How does a binder grip a surface that offers mostly nonpolar side chains, and few charges to steer by? That is the problem posed by this site on an SRPBCC family protein from Bacteroidota. A helical stretch presents proline, glycine, leucines and methionine, followed by a lysine and a tyrosine, while a strand and nearby loops add leucine, proline and asparagines. Burying such a surface is favorable, provided the shapes match and the polar groups keep their partners.

Target sequence: MENLSSYESRIGKIRSGEEKIFNFVTDMRNFSRFLPGHTVENWEASADKCSFEVSPVGKSRISIVRKDPYNTVKYTGYGLNNTEFNLWVQLKELHANDTRVKLTIKADLNPGLKMLASKYIKDFLDKLVSGMEEFKDWDNTNC

Starting nanobody (VHH): DVQLVESGGGLVQPGGSLRLSCAASESIFNSDQLAWYRQGPGEQRELVAVILGSGLTGYADSVKGRFTISRDNAKNMVYLLMSNLRPEDTAVYYCNRDGKPPWGQGTQVTVSS

Predicted complex (target, then binder):
């Protein structure tokens, strides 16, 4: 068993259905809508992948690798010091237009990267959730 | 393949300061993760501080605010400035690249009144 470092966001509450949220987040051109805008530079994206820079972490890349309609999307990426990670977006619709979201990052971090990055990873995930909670245009797939 | 040689240890009183140095036998690149570890008597080796080529640093909670790691790639050197030393900082200190063997002989730091 690998000794993967695992980081989970808080549970977010989104006023939309899981199908709409799923369809929105599976187009990577939409992903920037949730990123903290003042810290993200050099954004580039296509439908299935994106790249950007986030201070102080540096260059990051994310690609969709699995779509499980309509409750789970798996991404793979590279971040801090070219470290590979996986990201999951997990959705659970409790009621019409009332969906819970949790984000998970897993990565094989050596002790140095774990010591250095753990707070930044957790803060990043919670900020993504906050962005998703504030976002209102789930029917709009334009970036 | 890179040999790392630690120096600068010694006997110091509580509250004192030391600066550890680490010389690498080969070039240090920005992609290298450089770190200091320590191992006290009967203890496992523990990570103390880490620095990336970007200058981003991390520290164990037990040393945060007291220790400073730095690197000088042009001189193939890594440093650990230790201040306000405590008896529990007594250990053999090792510098390392990427958290992997080989390990040097280390340098002994002893904090005792």
């Amino acid at each position: 068993m690998e000794n993967l470092s695992s980081y989970e966001s808080r549970i977010g509450k989104i006023r939309s259905g899981e199908e709409k949220i799923f369809n929105f987040v599976t187009d990577m051109r939409n992903f920037s809508r949730f990123l903290p805008g003042h810290t993200v530079e050099n954004w580039e994206a296509s439908a299935d992948k994106c790249s950007f820079e986030v201070s102080p972490v540096g260059k990051s890349r994310i690609s969709i690798v699995r779509k499980d309609p309509y409750n789970t999307v798996k991404y793979t990426g590279y971040g801090l010091n070219n470290t590979e990670f996986n990201l999951w977006v997990q959705l659970k619709e409790l009621h019409a237009n009332d969906t819970r979201v949790k984000l998970t990052i897993k990565a094989d971090l050596n002790p140095g990267l774990k010591m250095l990055a753990s707070k930044y990873i957790k803060d990043f995930l919670d900020k993504l959730v906050s962005g998703m909670e504030e976002f209102k245009d789930w029917d709009n797939t334009n970036c | 393949d890179v040999q790392l040689v630690e120096s600068g240890g010694g006997l110091v009183q509580p509250g004192g300061s030391l600066r550890l140095s680490c010389a690498a036998s080969e070039s240090i690149f920005n992609s290298d993760q450089l770190a200091w570890y320590r191992q006290g008597p009967g203890e496992q080796r523990e990570l103390v501080a880490v620095i990336l080529g970007s200058g981003l640093t991390g520290y164990a909670d037990s040393v945060k605010g007291r220790f400073t790691i730095s690197r000088d790639n042009a001189k193939n050197m890594v440093y650990l400035l230790m201040s306000n030393l405590r008896p529990e900082d007594t250990a053999v200190y090792y510098c390392n690249r990427d958290g992997k063997p080989p390990w040097g002989q280390g340098t002994q730091v002893t904090v005792s009144s």

All structures and binding effects here come from computation, not measurement. Numbering is sequential along each chain and follows no antibody scheme.

The starting design is our first lead. In its CDR2, Val50 lies against target Gly112 and Leu116, Leu52 against target Leu80, Asn81, Leu113 and Leu116, and Leu56 against target Pro56 and Leu116. Framework Leu47 covers target Pro111 and Met115. In CDR1, Gln33 hydrogen-bonds to target Asn110 and rests on Gly112. Substitutions always refer to the binder.

## Variant 1

Leu56Ile/Asp98Asn takes predicted binding down from the current lead. Leu56, which covers target Pro56 and Leu116, becomes branched nearer the backbone, and CDR3 Asp98, which grazes target Asn110, loses its charge. No reliable bound structure emerges to show which change matters.

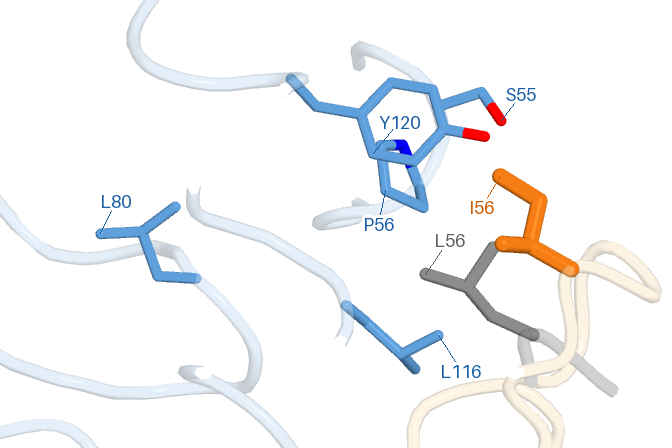
Leu56Ile near target Pro56, Leu116 and Tyr120, with the old side chain gray, the new one orange and target residues blue. These views use one predicted model apiece and draw its polar contacts as dashes; the text follows the consensus of the predictions, so the two can differ.

## Variant 2

If Val50Leu/Leu52Thr/Leu56Ile is made, binding is expected to be far poorer than the lead's. All three original side chains meet target Leu116. The new arrangement is uncertain, but lengthening one, shortening another and rebranching the third plausibly spoils their shared fit.

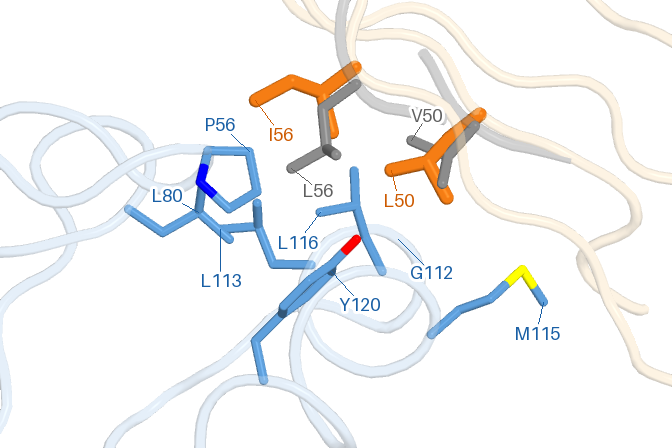
Leu56Ile and Val50Leu, overlaid on the lead's pose, near target Pro56, Gly112 and Leu116.

## Variant 3

With Gln33Leu/Gly58Ala/Gly99Asp, predicted binding stays about level with the lead. Leu33 gives up the hydrogen bond to target Asn110, keeps Gly112 and reaches Leu113, which binder Leu52 releases. Ala58 rests on target Met115 and Leu116, which glycine only brushes, and Asp99 finds no steady partner.

Binder Val50 also gains target Met115, and the backbone of binder Thr57 bonds to target Lys119. Gains and losses appear to cancel, and the starting design remains the lead.

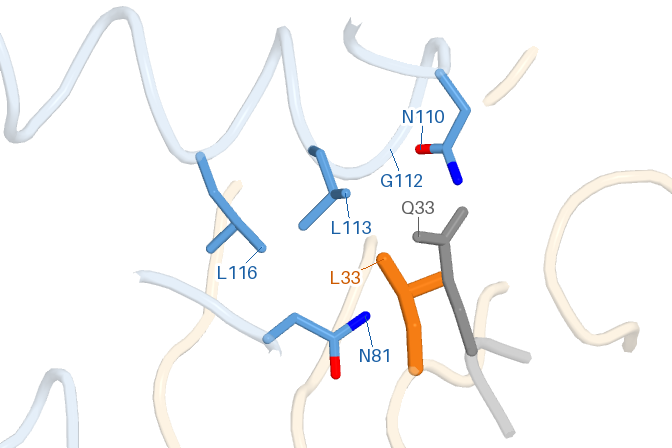
Gln33Leu beside target Asn110, Gly112 and Leu113.

## Variant 4

Leu56Ser/Asp98Gln lowers predicted binding against the lead. Serine is probably too small and polar to cover target Pro56 and Leu116 as leucine does. However, the variant cannot be placed with confidence, and the change near target Asn110 may contribute.

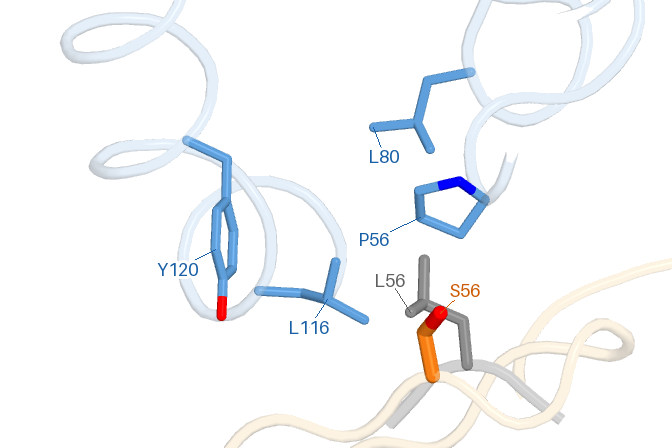
Leu56Ser near target Pro56, Leu80 and Leu116.

## Variant 5

If we make Gly58Tyr/Tyr59Arg, binding is predicted to be much weaker than the lead's. Both original residues skim target Met115, and the glycine also skims Leu116. Light contact need not mean spare room: an aromatic ring may crowd the helix here, though no dependable pose confirms it.

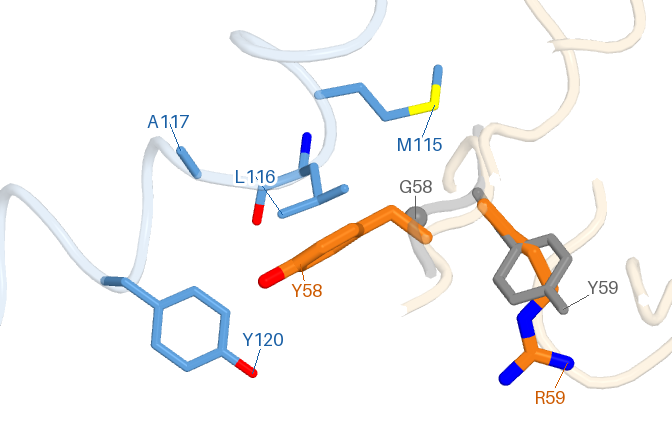
Gly58Tyr/Tyr59Arg, superimposed on the lead's pose, beside target Met115, Leu116 and Tyr120.

## Variant 6

For Ser31Asp/Leu52Thr/Leu56Thr, computed binding deteriorates sharply relative to the lead. A charge appears near target Asn81, and both binder leucines around target Leu116 become shorter and more polar. Lost nonpolar burial is a reasonable inference, but the new contacts are unresolved.

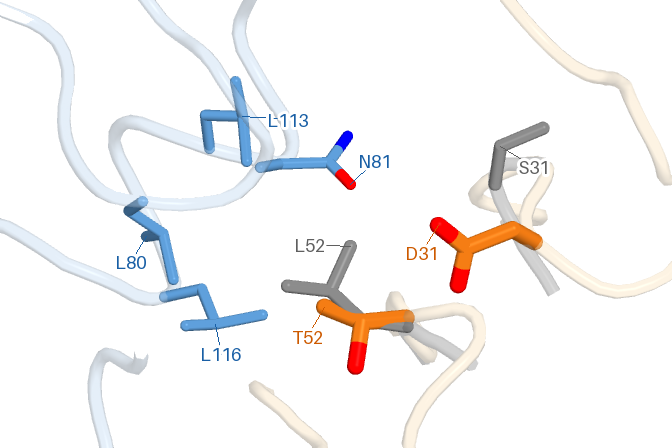
Ser31Asp and Leu52Thr, overlaid on the lead's pose, near target Leu80, Asn81 and Leu113.

## Variant 7

Val50Ile/Leu52Phe/Asp98Gly sends predicted binding far below the lead's. Both side chains facing target Leu116 stay nonpolar but grow, while glycine removes a side chain near target Asn110 and may loosen CDR3. Without a trustworthy pose, we can only suspect that shape matters alongside hydrophobicity.

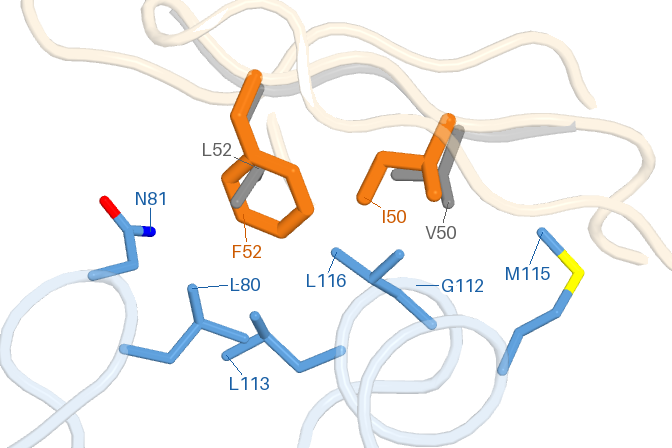
Leu52Phe and Val50Ile near target Leu80, Gly112 and Leu116.

## Variant 8

If Leu52Phe/Leu56His/Gly58Leu is introduced, binding is expected to be far worse than the lead's. Two rigid rings replace leucines beside target Leu116, and a full side chain replaces the glycine near Met115. Crowding is plausible, although the binding geometry is undetermined.

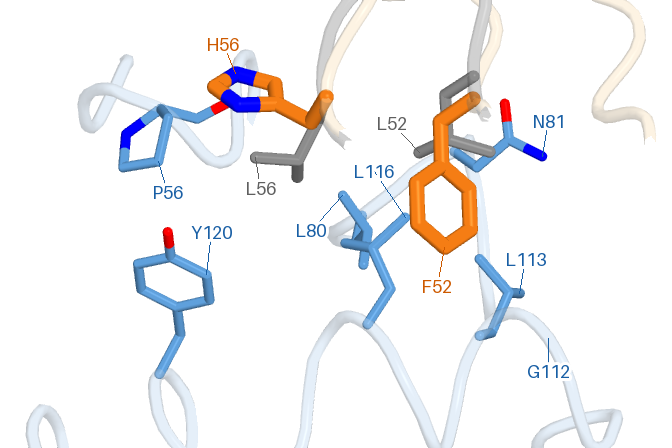
Leu52Phe and Leu56His, placed on the lead's pose, near target Pro56, Leu80 and Leu116.

## Variant 9

With Asn30Asp/Gln33Leu/Gly58Ala, predicted binding is essentially unchanged from the lead. Position 30 has no steady contact before or after. As in variant 3, Leu33 trades the bond to target Asn110 for contact with Leu113, which binder Leu52 loses, and Ala58 settles on target Met115 and Leu116. These substitutions are not carried forward.

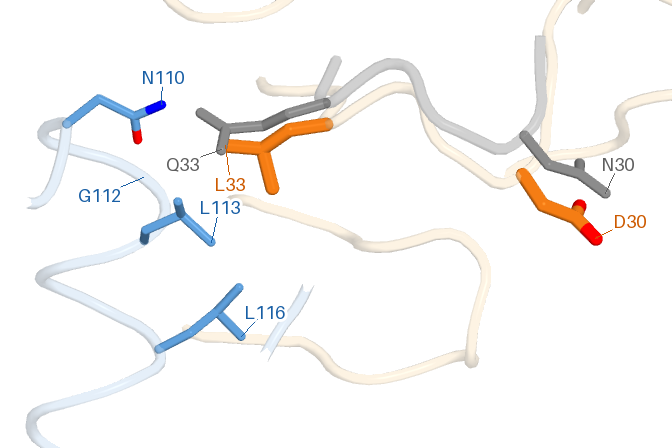
Gln33Leu and Asn30Asp with target Asn110, Gly112 and Leu113.

## Variant 10

Leu52Gln/Leu56Tyr brings predicted binding steeply down from the lead. A polar amide replaces the leucine among target Leu80, Leu113 and Leu116, and a large ring replaces the one on target Pro56. Burying an unpaired amide is costly, which may matter here, but no convincing complex is obtained.

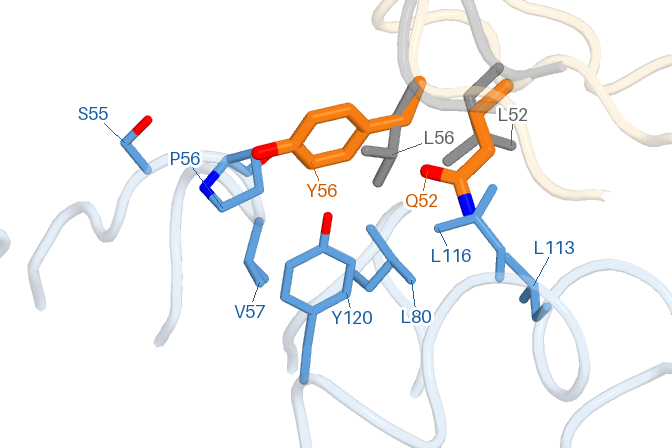
Leu52Gln/Leu56Tyr, overlaid on the lead's pose, near target Pro56, Leu80 and Tyr120.

## Variant 11

If Leu56Phe/Gly58Asp/Tyr59His is made, binding is predicted to be poorer than the lead's. Phe56 keeps target Leu116 but loses Pro56. Asp58 lies on target Met115 and Leu116 and forms a salt bridge with Lys119, while His59 only grazes the helix. Binder Val50 and Asp98 gain packing on target Met115 and Asn110 respectively, and binder Leu52 loses target Leu113.

Notice that a new salt bridge guarantees nothing. The lost packing, or the cost of stripping water from aspartate, may outweigh it.

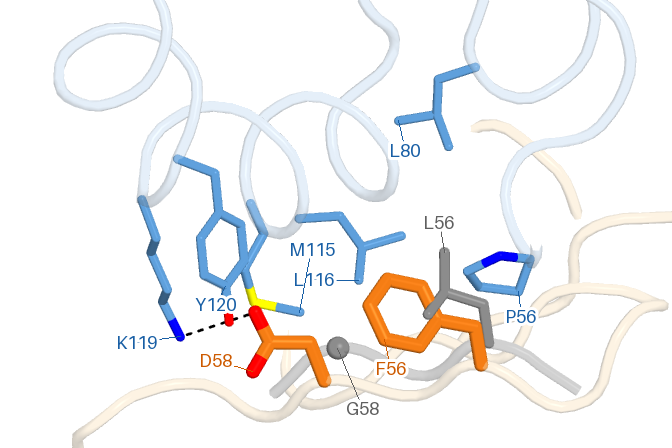
Leu56Phe and Gly58Asp near target Pro56, Leu116 and Lys119.

## Variant 12

For Gly55Thr/Gly58Ala/Gly99Asp, predicted binding improves on the lead. The methyl of Ala58 turns a glancing contact into packing on target Met115 and Leu116. Asp99, replacing a glycine without steady contacts, meets target Asn110 and hydrogen-bonds to the Gly112 backbone. Position 55 still has no steady partner. Target Leu113 passes from binder Leu52 to Gln33, and binder Val50 gains target Met115.

Ala58 and Asp99 also occur in variant 3 without a net gain, so context seems to matter. Replacing three glycines may stiffen the loops as well. All three substitutions carry forward into the new lead.

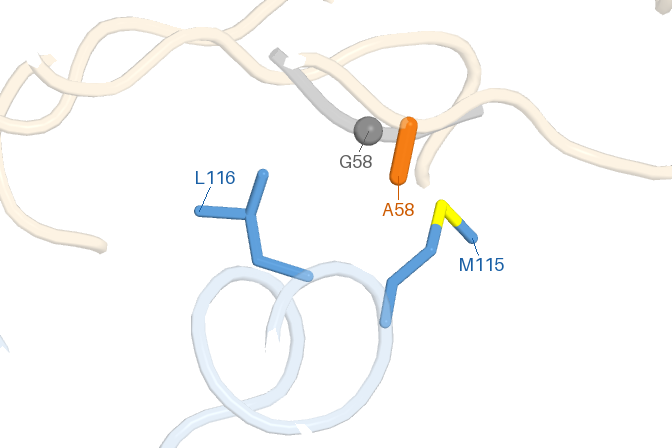
Gly58Ala beside target Met115 and Leu116.

## Variant 13

Ser31Leu/Leu56Ile reduces predicted binding against this new lead. Position 31 loses its faint contact with target Asn81. Leu56 in the lead touches target Leu116 and Tyr120, whereas isoleucine exchanges Tyr120 for target Pro56 and Val57. Farther away, binder Gln33 loses target Leu113 and binder Asp99 loses its backbone partner, so the cost may be spread across the interface.

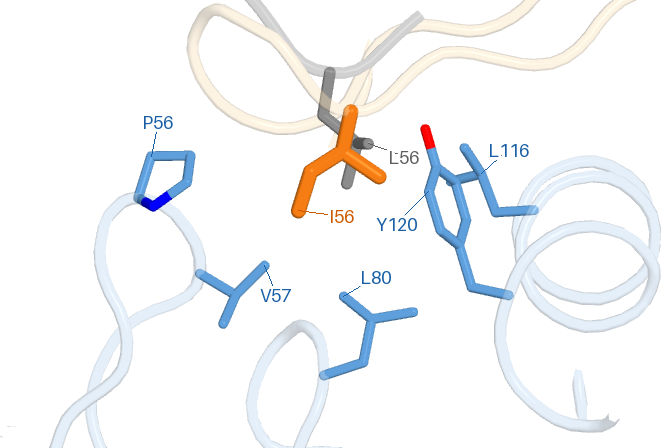
Leu56Ile among target Pro56, Val57, Leu116 and Tyr120.

## Variant 14

If we make Leu52Phe/Tyr59Phe/Asp98Ser, binding is expected to be weaker than the lead's. Phe52 keeps target Leu80 and Asn81 but misses Leu116, suggesting that a flat ring spans strand and helix less well. Phe59 still skims target Met115. Ser98 loses light contacts with target Asn81 and Asn110, and its neighbor Asp99 lets go of target Asn110 and Gly112.

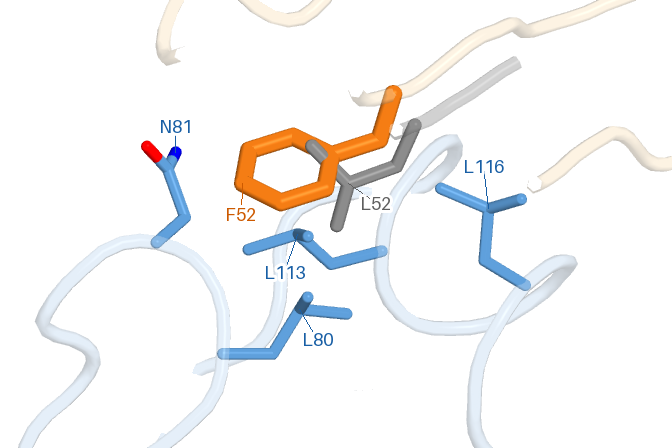
Leu52Phe near target Leu80, Asn81 and Leu116.

## Variant 15

With Val50Thr/Leu52Asp/Thr57Val, modelled binding deteriorates greatly relative to the lead. All three positions border target Leu116, position 57 only lightly. A hydroxyl at 50 and a charge at 52 probably suit this oily patch badly, though the variant has no well-defined pose.

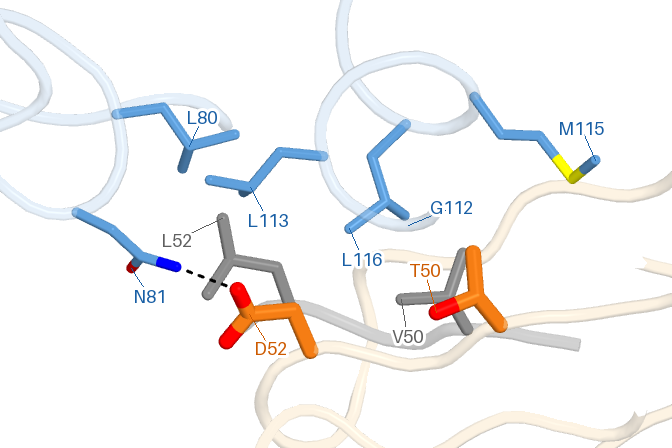
Val50Thr and Leu52Asp near target Leu80, Met115 and Leu116.

## Variant 16

Ser31Asn/Leu52Trp/Tyr59Gln puts predicted binding below the lead's. Positions 31 and 59 remain marginal, by target Asn81 and Met115. Trp52 keeps target Leu80 and Asn81 and reaches Val57 but, like phenylalanine, loses Leu116. Extra bulk apparently does not replace that helix contact.

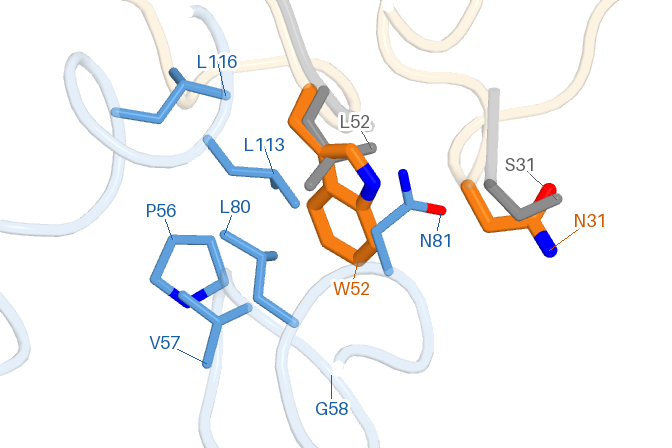
Leu52Trp and Ser31Asn near target Val57, Leu80 and Asn81.

## Variant 17

If Gln33Leu/Thr57Asn is made, binding is predicted to be better than the lead's. Where Thr57 only brushes target Leu116, Asn57 hydrogen-bonds through its backbone to target Lys119 and Tyr120, and through its side chain to Lys119. Leu33 keeps target Gly112 and Leu113 but cannot bond to Asn110.

Elsewhere, binder Leu52 shifts from target Asn81 to Pro56, and binder Asp98 bonds to that asparagine. Binder Leu56 loses target Leu116, and binder Asp99 its bond to target Gly112. Since earlier variants containing Leu33 come out level, Asn57 is the likelier contributor, but neither is tested alone. Both are kept.

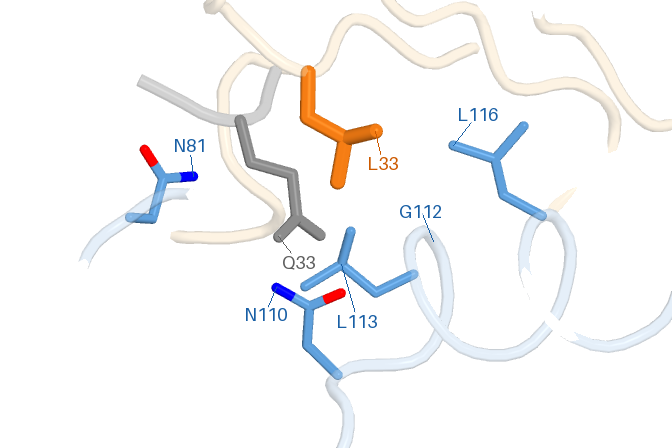
Gln33Leu with target Asn81, Asn110, Gly112 and Leu113.

## Variant 18

For Leu56Arg/Asn57Ser/Ala58Leu, predicted binding deteriorates severely relative to the current lead. A charge replaces the leucine on target Pro56 and Tyr120, the amide that bonds to Lys119 disappears, and the methyl against Met115 and Leu116 becomes bulky. Any of these could hurt, and the pose is too uncertain to separate them.

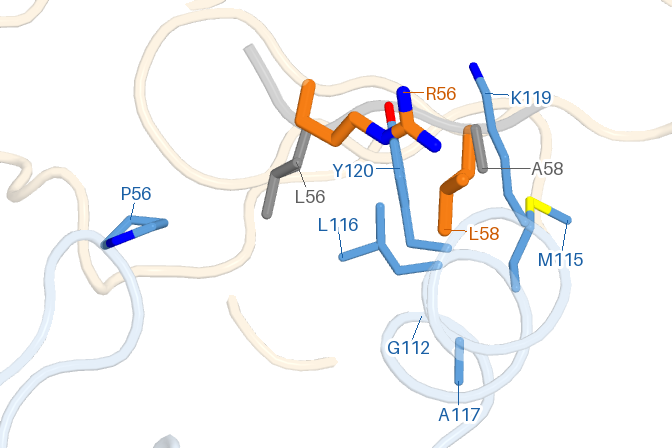
Leu56Arg and Ala58Leu, overlaid on the lead's pose, near target Pro56, Met115 and Tyr120.

## What the target favors

The best design is variant 17, which carries Gln33Leu/Gly55Thr/Thr57Asn/Gly58Ala/Gly99Asp. Its predicted binding is far better than the starting design's, and its interface is modelled with moderate confidence.

Final sequence: DVQLVESGGGLVQPGGSLRLSCAASESIFNSDLLAWYRQGPGEQRELVAVILGSTLNAYADSVKGRFTISRDNAKNMVYLLMSNLRPEDTAVYYCNRDDKPPWGQGTQVTVSS

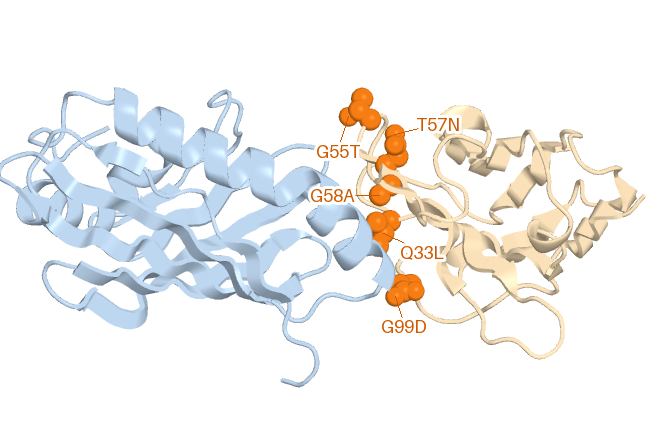
The final complex, with the target pale blue, the binder pale orange and side chains that differ from the start as orange spheres.

The predictions favor an aliphatic core on the binder: Leu33 on target Gly112 and Leu113, Leu47 on Pro111 and Met115, Val50 on Gly112, Met115 and Leu116, Leu52 between Pro56, Leu80 and Leu116, and Leu56 on Pro56 and Tyr120. At binder position 58, they favor a small alanine against the helix.

Around this core, they favor polar residues. Binder Asn57 bonds to target Lys119 and Tyr120, the Thr55 backbone to target Tyr120, and Asp98 to target Asn81, while binder Asp99 rests on target Asn110 and Pro111.

They disfavor polar, charged or aromatic replacements for binder Leu52 and Leu56, and even isoleucine at 56. Larger or more polar residues at 50, and tyrosine, leucine or aspartate at 58, likewise accompany weaker predicted binding. Because every variant combines substitutions, these preferences are inferences from recurring patterns.